A lone phenylalanine can be easy to overlook, but the one at this site sat between an isoleucine and a second phenylalanine, making an oily stretch of loop in an otherwise highly charged surface. Our target was a DUF3016 domain-containing protein from Pseudoalteromonas, and our binder was a nanobody, numbered here sequentially along its chain. All the structures and outcomes that follow are a model's predictions, plausible but never checked by experiment.

The target sequence: MKCLHVITLVCLSPLAALAGEANVTWRDFNDYRDVVPANESKAGYHKRIASQFEKHLSKLMAKAPDGYQLNITFDDIDLAGDVRFSMHDIRIVKPIFFPRLKISYTLTDNNGAIVAQAQEKVLKDLSFMDRVRTGRDSEFYYDKRLLSAWYKNEIAAKEQG

The starting nanobody: ELQLVESGGGLVQAGGSLTVSCAASGRIFRILFMGWSRQAPGKERELVAGIDEDGDIVYADTVKGRFTISRDNAKNTLYLQMNSLKPEDTAMYYCAALVRDSRGRNYLYWGQGTQVTVSG

Predicted complex (target, then binder):
């Protein structure tokens, strides 16, 4: 009687290529509360916002279990600060210019089951200048920190299991 | 244009209480945030308390538990009740409003200020 050894080769198919992913949907940037550039074109600025937010969310989701999907829409964006169209044309950051994001999202596990979701959830940080910046991060620091705080508090716990 | 007029400042002894108010008038589109800032001699203006359009409130750590912000939307009036006052609370108190117009532009309006002086 021959011993049948079936070596089940684990296929590193498309399933193995997927870590946690973030898929972002944007509204028309002209409809957001404040994504106004200081002294550059709207089109270039809006593309940079999209790129940096997508990169940041992808970085957060890279720590998620394989196959987890975050599908997120930015329903509204009010970047930290405010642009003064004066002789300096700069974005001024003061405590009253707090960041505010409105998001709708669905987090699904590797079987496609919904493990977290919200519609038109408002994220804001009214105390954003009360904390010391922990390094000289790039553009959109306060807005990215707001996303990171939301992810840590409301998404990361749902990924455990 | 929005106009903000503060009132209610004055001299009070340490441990006392005072309420300052801010009446808003003029053309009002959408108020995103209203708040109180203060400036003591030789110091920068600092946000003391604020309330946003959703009714969420923020306080500076130095006034938490002693100060209470409130808003009367029918009268377009913002209040700051200040209890357990300390000499360190002595400052000019300014009302501020962040307003968004119909074109999506933000405007920051300030009042003239009301002096609060805490003795003893």
């Amino acid at each position: 009687m021959k011993c049948l050894h079936v070596i089940t080769l684990v296929c590193l198919s498309p399933l193995a290529a997927l870590a946690g992913e973030a898929n972002v949907t944007w509204r028309d940037f002209n409809d957001y509360r404040d994504v106004v550039p200081a002294n550059e074109s709207k089109a270039g600025y809006h593309k940079r916002i999209a790129s940096q937010f997508e990169k940041h969310l992808s970085k957060l989701m890279a720590k998620a279990p394989d196959g987890y999907q975050l599908n997120i829409t930015f329903d509204d964006i009010d970047l930290a600060g405010d642009v003064r169209f004066s002789m300096h044309d700069i974005r001024i950051v003061k405590p009253i210019f707090f960041p505010r994001l409105k998001i709708s999202y669905t987090l699904t596990d590797n079987n496609g089951a919904i493990v977290a979701q919200a519609q038109e959830k408002v994220l804001k940080d009214l105390s954003f200048m009360d904390r010391v910046r922990t390094g000289r991060d790039s553009e959109f620091y306060y807005d990215k920190r707001l996303l990171s705080a939301w992810y840590k508090n409301e998404i990361a716990a749902k990924e455990q299991g | 244009e929005l106009q903000l007029v503060e009132s209610g400042g004055g001299l009070v002894q340490a441990g006392g209480s005072l309420t300052v108010s801010c009446a808003a008038s003029g053309r009002i589109f959408r108020i995103l945030f209203m708040g109180w800032s203060r400036q003591a001699p030789g110091k920068e203006r600092e946000l003391v308390a604020g309330i946003d359009e959703d009714g969420d409130i923020v306080y500076a750590d130095t006034v938490k538990g002693r100060f209470t912000i409130s808003r009367d939307n029918a009268k377009n009036t913002l209040y700051l009740q200040m209890n357990s006052l300390k000499p360190e609370d002595t400052a000019m108190y300014y009302c501020a409003a962040l307003v968004r117009d119909s074109r999506g532009r933000n405007y920051l309006y300030w009042g003239q200020g009301t002096q609060v002086t805490v003795s003893g």

At the start, the binder's Phe33, Leu47, Leu98 and Leu108 covered that loop, target Pro95 to Phe98, while its acidic CDR2 faced target Arg33, Arg100 and Lys124. Each trial was made on the best design so far, the working design, and compared with it.

## Trial 1: Glu53Asp

Glu53Asp, in CDR2, gave a poorer predicted binder. The glutamate had formed a salt bridge with target Arg33. Aspartate keeps the charge but is one carbon shorter, so reach may have mattered, though the variant could not be placed with confidence.

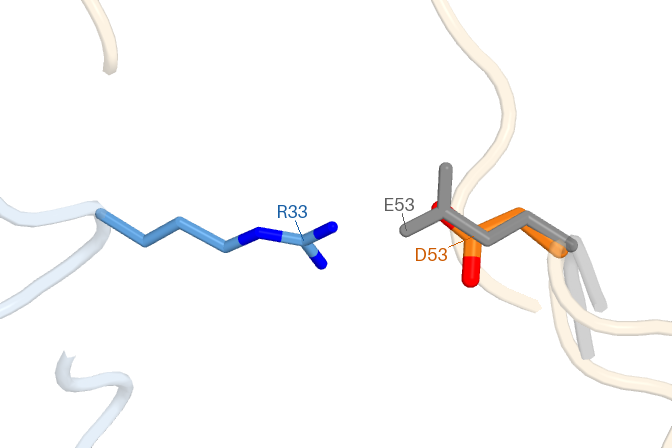
Glu53Asp near target Arg33, overlaid on the earlier pose, with the old side chain gray, the new one orange and target residues blue. In every panel, a dashed line is a polar contact in that particular model; a bond that most other predictions lack is treated as absent in the text.

## Trial 2: Leu98Asp

With Leu98Asp, in CDR3, predicted affinity was lower. Leucine had rested against target Phe97. The new pose was uncertain, but a short, acidic side chain was probably a poor partner for that ring.

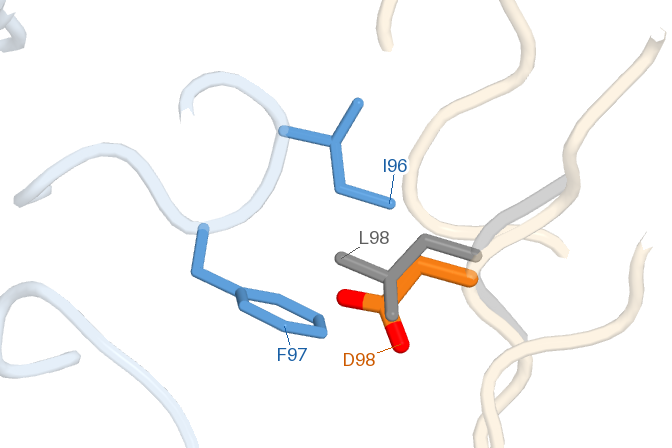
Leu98Asp beside target Ile96 and Phe97.

## Trial 3: Phe33Trp

Phe33Trp, in CDR1, was inferior by the score. The binder's phenylalanine had nestled against target Ile96 and Phe98. No reliable pose emerged, so we can only suspect that tryptophan was too bulky.

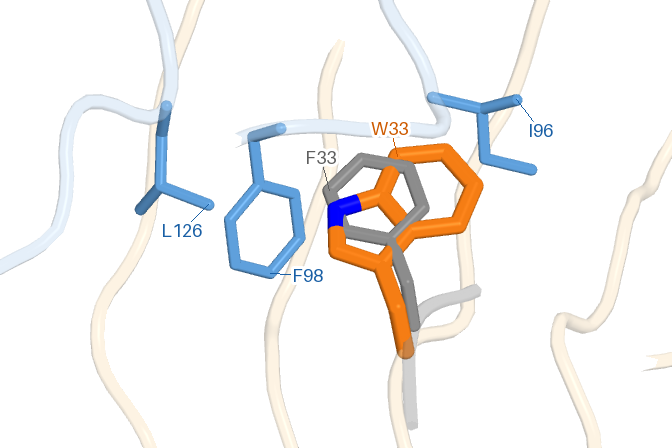
Phe33Trp with target Ile96, Phe98 and Leu126.

## Trial 4: Phe33Leu

At the same position, Phe33Leu made a far poorer predicted binder. Its placement was unclear, but leucine, although hydrophobic, may have lacked the broad, flat face that had met target Ile96 and Phe98.

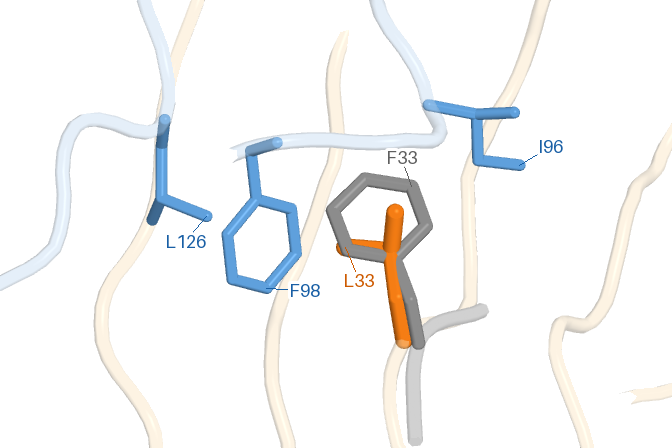
Phe33Leu with target Ile96, Phe98 and Leu126.

## Trial 5: Phe33Tyr

Phe33Tyr left predicted affinity far lower, again without a dependable pose. Tyrosine adds only a hydroxyl, which may have been costly to bury against the oily loop. Taken together, these substitutions suggested a snug, nonpolar space suited to phenylalanine.

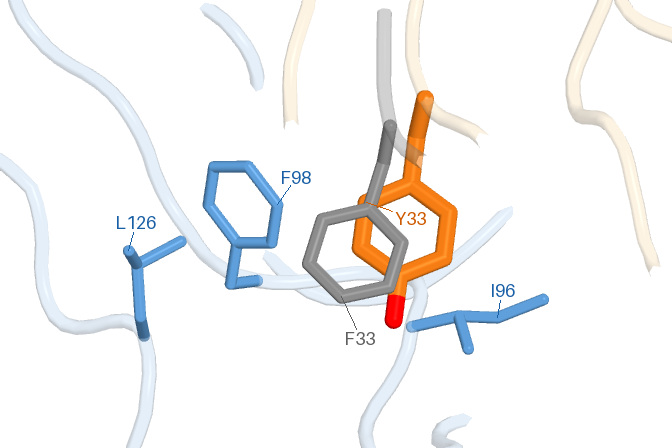
Phe33Tyr with target Ile96, Phe98 and Leu126.

## Trial 6: Gly104Ser/Leu108Met

The CDR3 pair Gly104Ser/Leu108Met was far inferior by the score. Gly104 had only grazed target Arg33, while Leu108 had leaned on target Ile96 and Phe97. Either loop flexibility or packing could have suffered; with the mutations combined and the pose unresolved, we cannot say which.

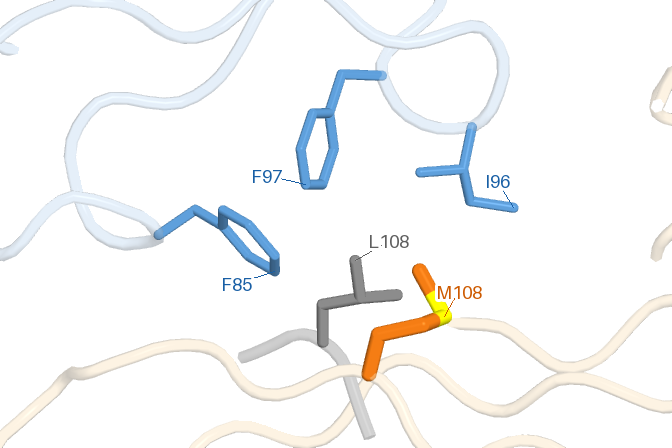
Leu108Met near target Phe85, Ile96 and Phe97.

## Trial 7: Asp56Ala

Asp56Ala, in CDR2, produced a poorer predicted binder. The aspartate had lain against target Lys124 and paired with its charge. Alanine cannot make that salt bridge, a likely reason, although the model settled on no trustworthy arrangement.

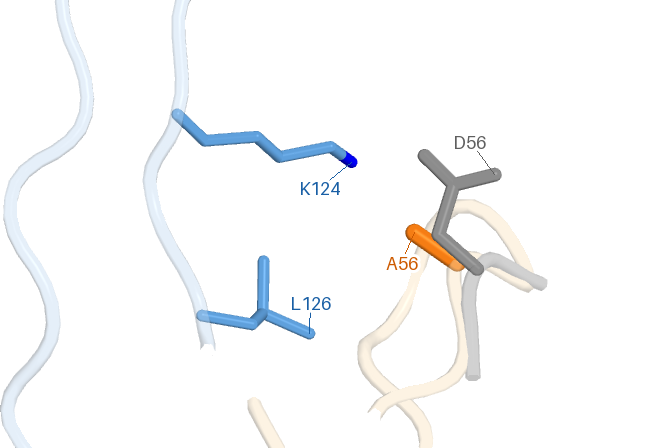
Asp56Ala beside target Lys124 and Leu126.

## Trial 8: Val58Tyr

Val58Tyr, also in CDR2, gave a far better predicted binder and became the working design. Valine had touched only target Leu126. Tyrosine kept that contact, extended to Ser127 and Asp130, and formed a hydrogen bond with Asp130, so its length and polar tip apparently suited this mixed surface. Elsewhere, binder Leu32 came to rest on target Arg33, and binder Asp52 on target Phe98.

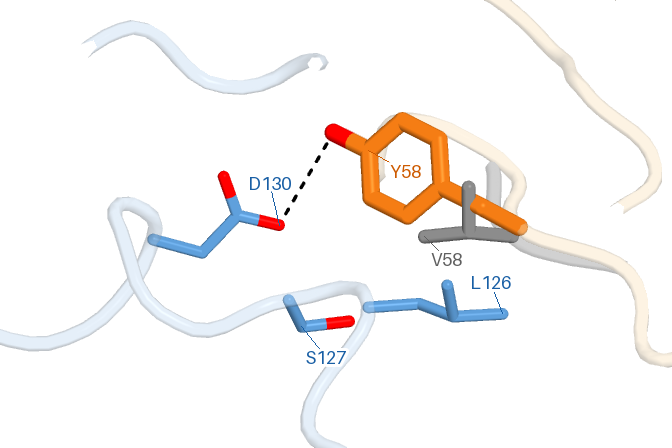
Val58Tyr with target Leu126, Ser127 and Asp130.

## Trial 9: Leu32Asp/Leu98Lys

With Leu32Asp/Leu98Lys, predicted affinity was far higher, and both mutations joined Tyr58 in the working design. In CDR1, Asp32 replaced packing against target Arg33 with a salt bridge, though it sat near the like charge of target Asp78. In CDR3, Lys98 kept the contact with target Phe97 and added a salt bridge to Asp78. Lysine offers a hydrocarbon stem and a positive tip, which could explain why it fitted where aspartate had not.

Meanwhile, binder Arg30 was no longer close to the like charge of target Arg33, and binder Arg100 lost its hydrogen bond to that residue's backbone. This trial could not divide the credit between the mutations.

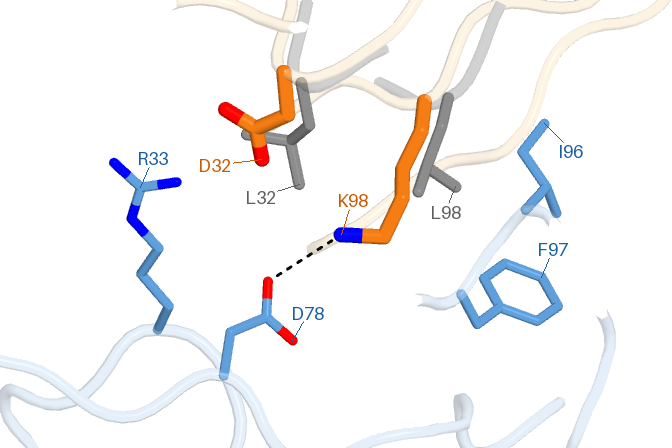
Leu32Asp/Leu98Lys with target Arg33, Asp78, Ile96 and Phe97.

## Trial 10: Asp52Tyr

Asp52Tyr, in CDR2, was far inferior by the score. The aspartate had pressed against target Lys124 in a salt bridge. Tyrosine removed the charge and added bulk, and either might have hurt; the pose was too uncertain to tell.

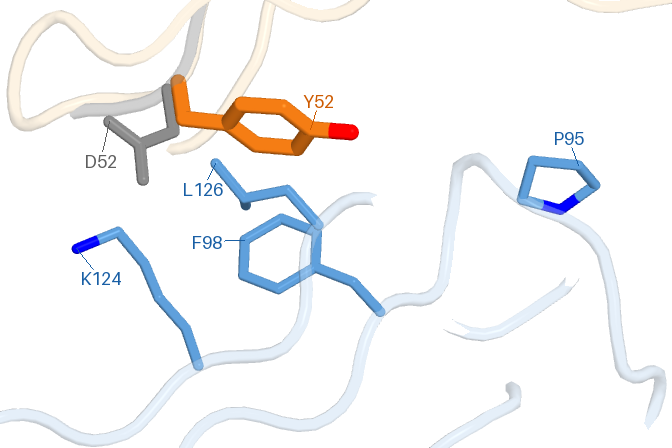
Asp52Tyr among target Pro95, Phe98, Lys124 and Leu126.

## Trial 11: Glu53Asp/Lys98Leu

Glu53Asp/Lys98Leu yielded a far poorer predicted binder. Leucine still met target Phe97 but gave up the salt bridge to Asp78. Binder Glu53 had by now been bridging target Arg33 and Arg100; aspartate held only the latter, and binder Asp54 lost its own bridge to that arginine. A thinner network of charge pairs was the likely cause, with neither mutation singled out.

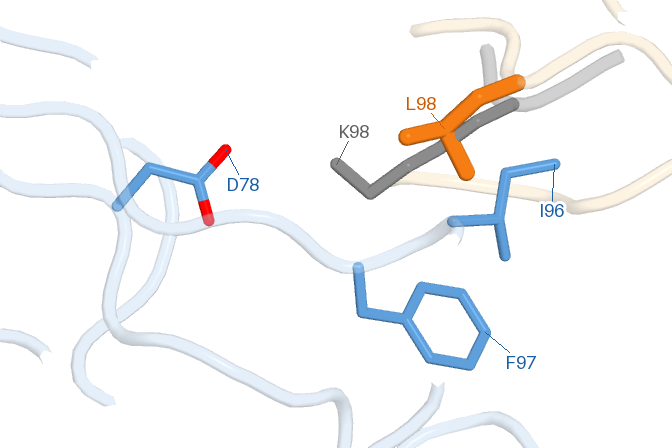
Lys98Leu beside target Asp78, Ile96 and Phe97.

## Trial 12: Tyr58Val

After the reversion Tyr58Val, predicted affinity was lower. Valine retained target Leu126 but lost Ser127 and Asp130, hydrogen bond included. Tyrosine's reach seemed to matter in this background too.

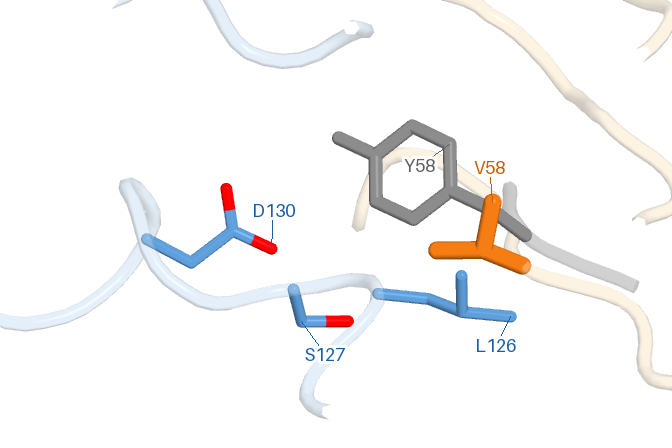
Tyr58Val with target Leu126, Ser127 and Asp130.

## Trial 13: Asp32Gly

Asp32Gly was inferior by the score. The salt bridge to target Arg33 vanished, and glycine made no lasting contact. Binder Asp52 picked up target Leu126, and binder Asn106 formed a hydrogen bond with target Asp78, without making up the difference. The aspartate's bridge thus appeared worth its proximity to another acid, though glycine may also have loosened the loop.

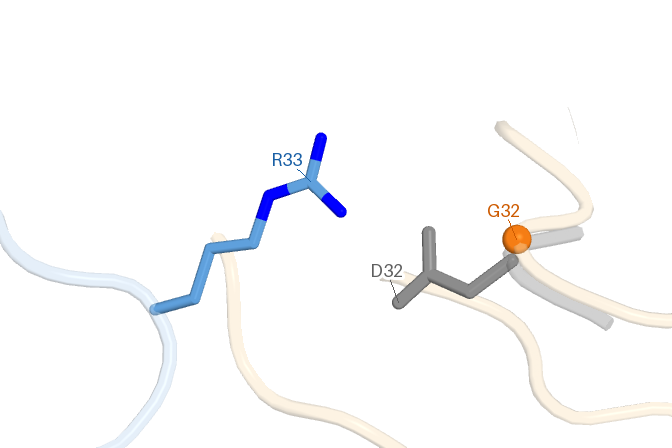
Asp32Gly near target Arg33.

## Trial 14: Asp32Leu/Tyr58Val

The double reversion Asp32Leu/Tyr58Val made a far poorer predicted binder. Leu32 merely lay against target Arg33, and Val58 reached only target Leu126. The pose shifted, with binder Lys98 gaining a salt bridge to target Asp82 and binder Arg100 escaping the like charge of target Arg33. Even so, the loss exceeded that from Tyr58Val alone, which again pointed to a contribution from Asp32.

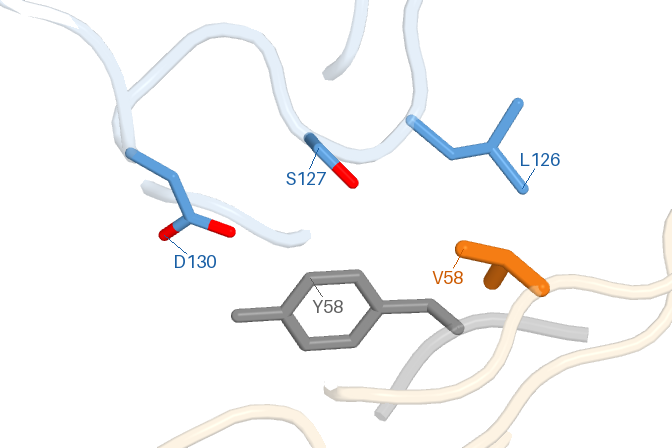
Tyr58Val beside target Leu126, Ser127 and Asp130.

## Trial 15: Arg100Lys

For Arg100Lys, in the binder's CDR3, predicted affinity was lower. Lysine still lay against target Arg33, now without the close approach of like charges, and binder Asp52 gained contact with target Leu126. Those changes looked helpful, so the contacts did not explain this result.

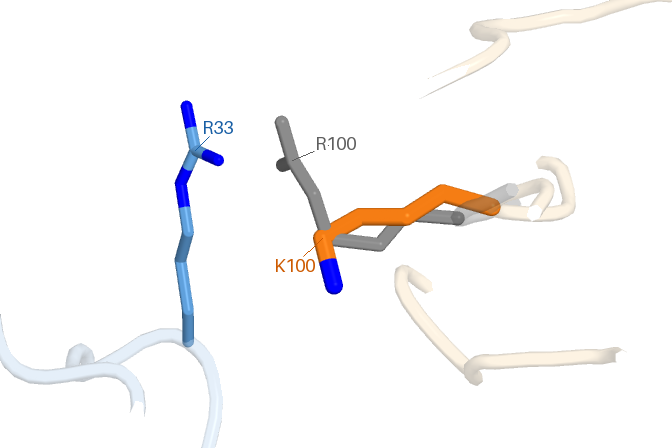
The binder's Arg100Lys next to target Arg33.

## Trial 16: Glu53Asp/Tyr58Val

Glu53Asp/Tyr58Val was far inferior by the score. Asp53 kept the salt bridge to target Arg33 but lost target Arg100, and Val58 again gave up target Ser127 and Asp130. A new hydrogen bond from binder Asn106 to target Asp82 did not compensate. Here, as in trial 11, aspartate seemed too short to span the arginines that glutamate had linked.

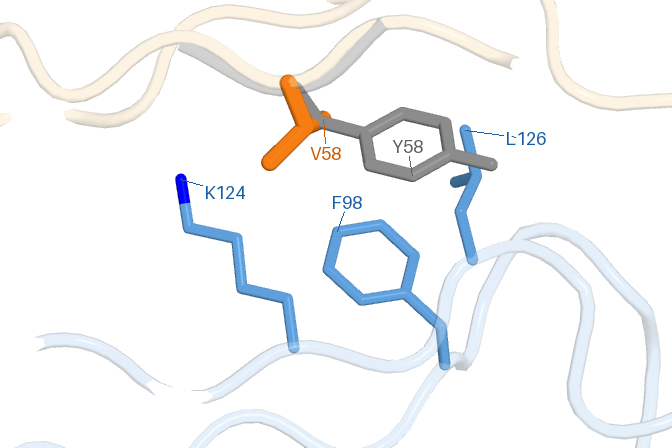
Tyr58Val with target Phe98, Lys124 and Leu126, the old binder overlaid on the new pose.

## What this target wants

The best design overall came from trial 9. It carried Leu32Asp/Val58Tyr/Leu98Lys and was a far better predicted binder than the start, with a confidently modelled interface.

Its sequence: ELQLVESGGGLVQAGGSLTVSCAASGRIFRIDFMGWSRQAPGKERELVAGIDEDGDIYYADTVKGRFTISRDNAKNTLYLQMNSLKPEDTAMYYCAAKVRDSRGRNYLYWGQGTQVTVSG

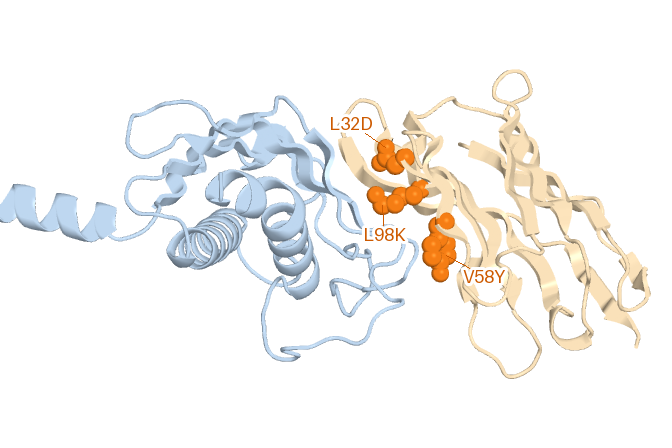
The final complex, with the target pale blue, the binder pale orange and the side chains of Leu32Asp/Val58Tyr/Leu98Lys as orange spheres.

The predictions favored a close hydrophobic fit over the target's Pro95 to Phe98 loop, supplied by binder Phe33, Leu108 and the untested framework residue Leu47. Around it they favored matching charges: binder Asp32 for target Arg33, a glutamate at 53 long enough to span target Arg33 and Arg100, and aspartates at 52 and 56, alongside the untested Asp54, for target Lys124. They also favored side chains that both packed and made a polar contact: tyrosine at 58, reaching target Asp130, and probably lysine at 98, lying on target Phe97 and pairing with Asp78, although that lysine was never tested alone.

The changes to avoid, by these predictions, were making binder Phe33 larger, smaller or more polar, shortening or removing the interface acids, placing an acid at 98, returning to valine at 58, and exchanging the binder's Arg100 for lysine.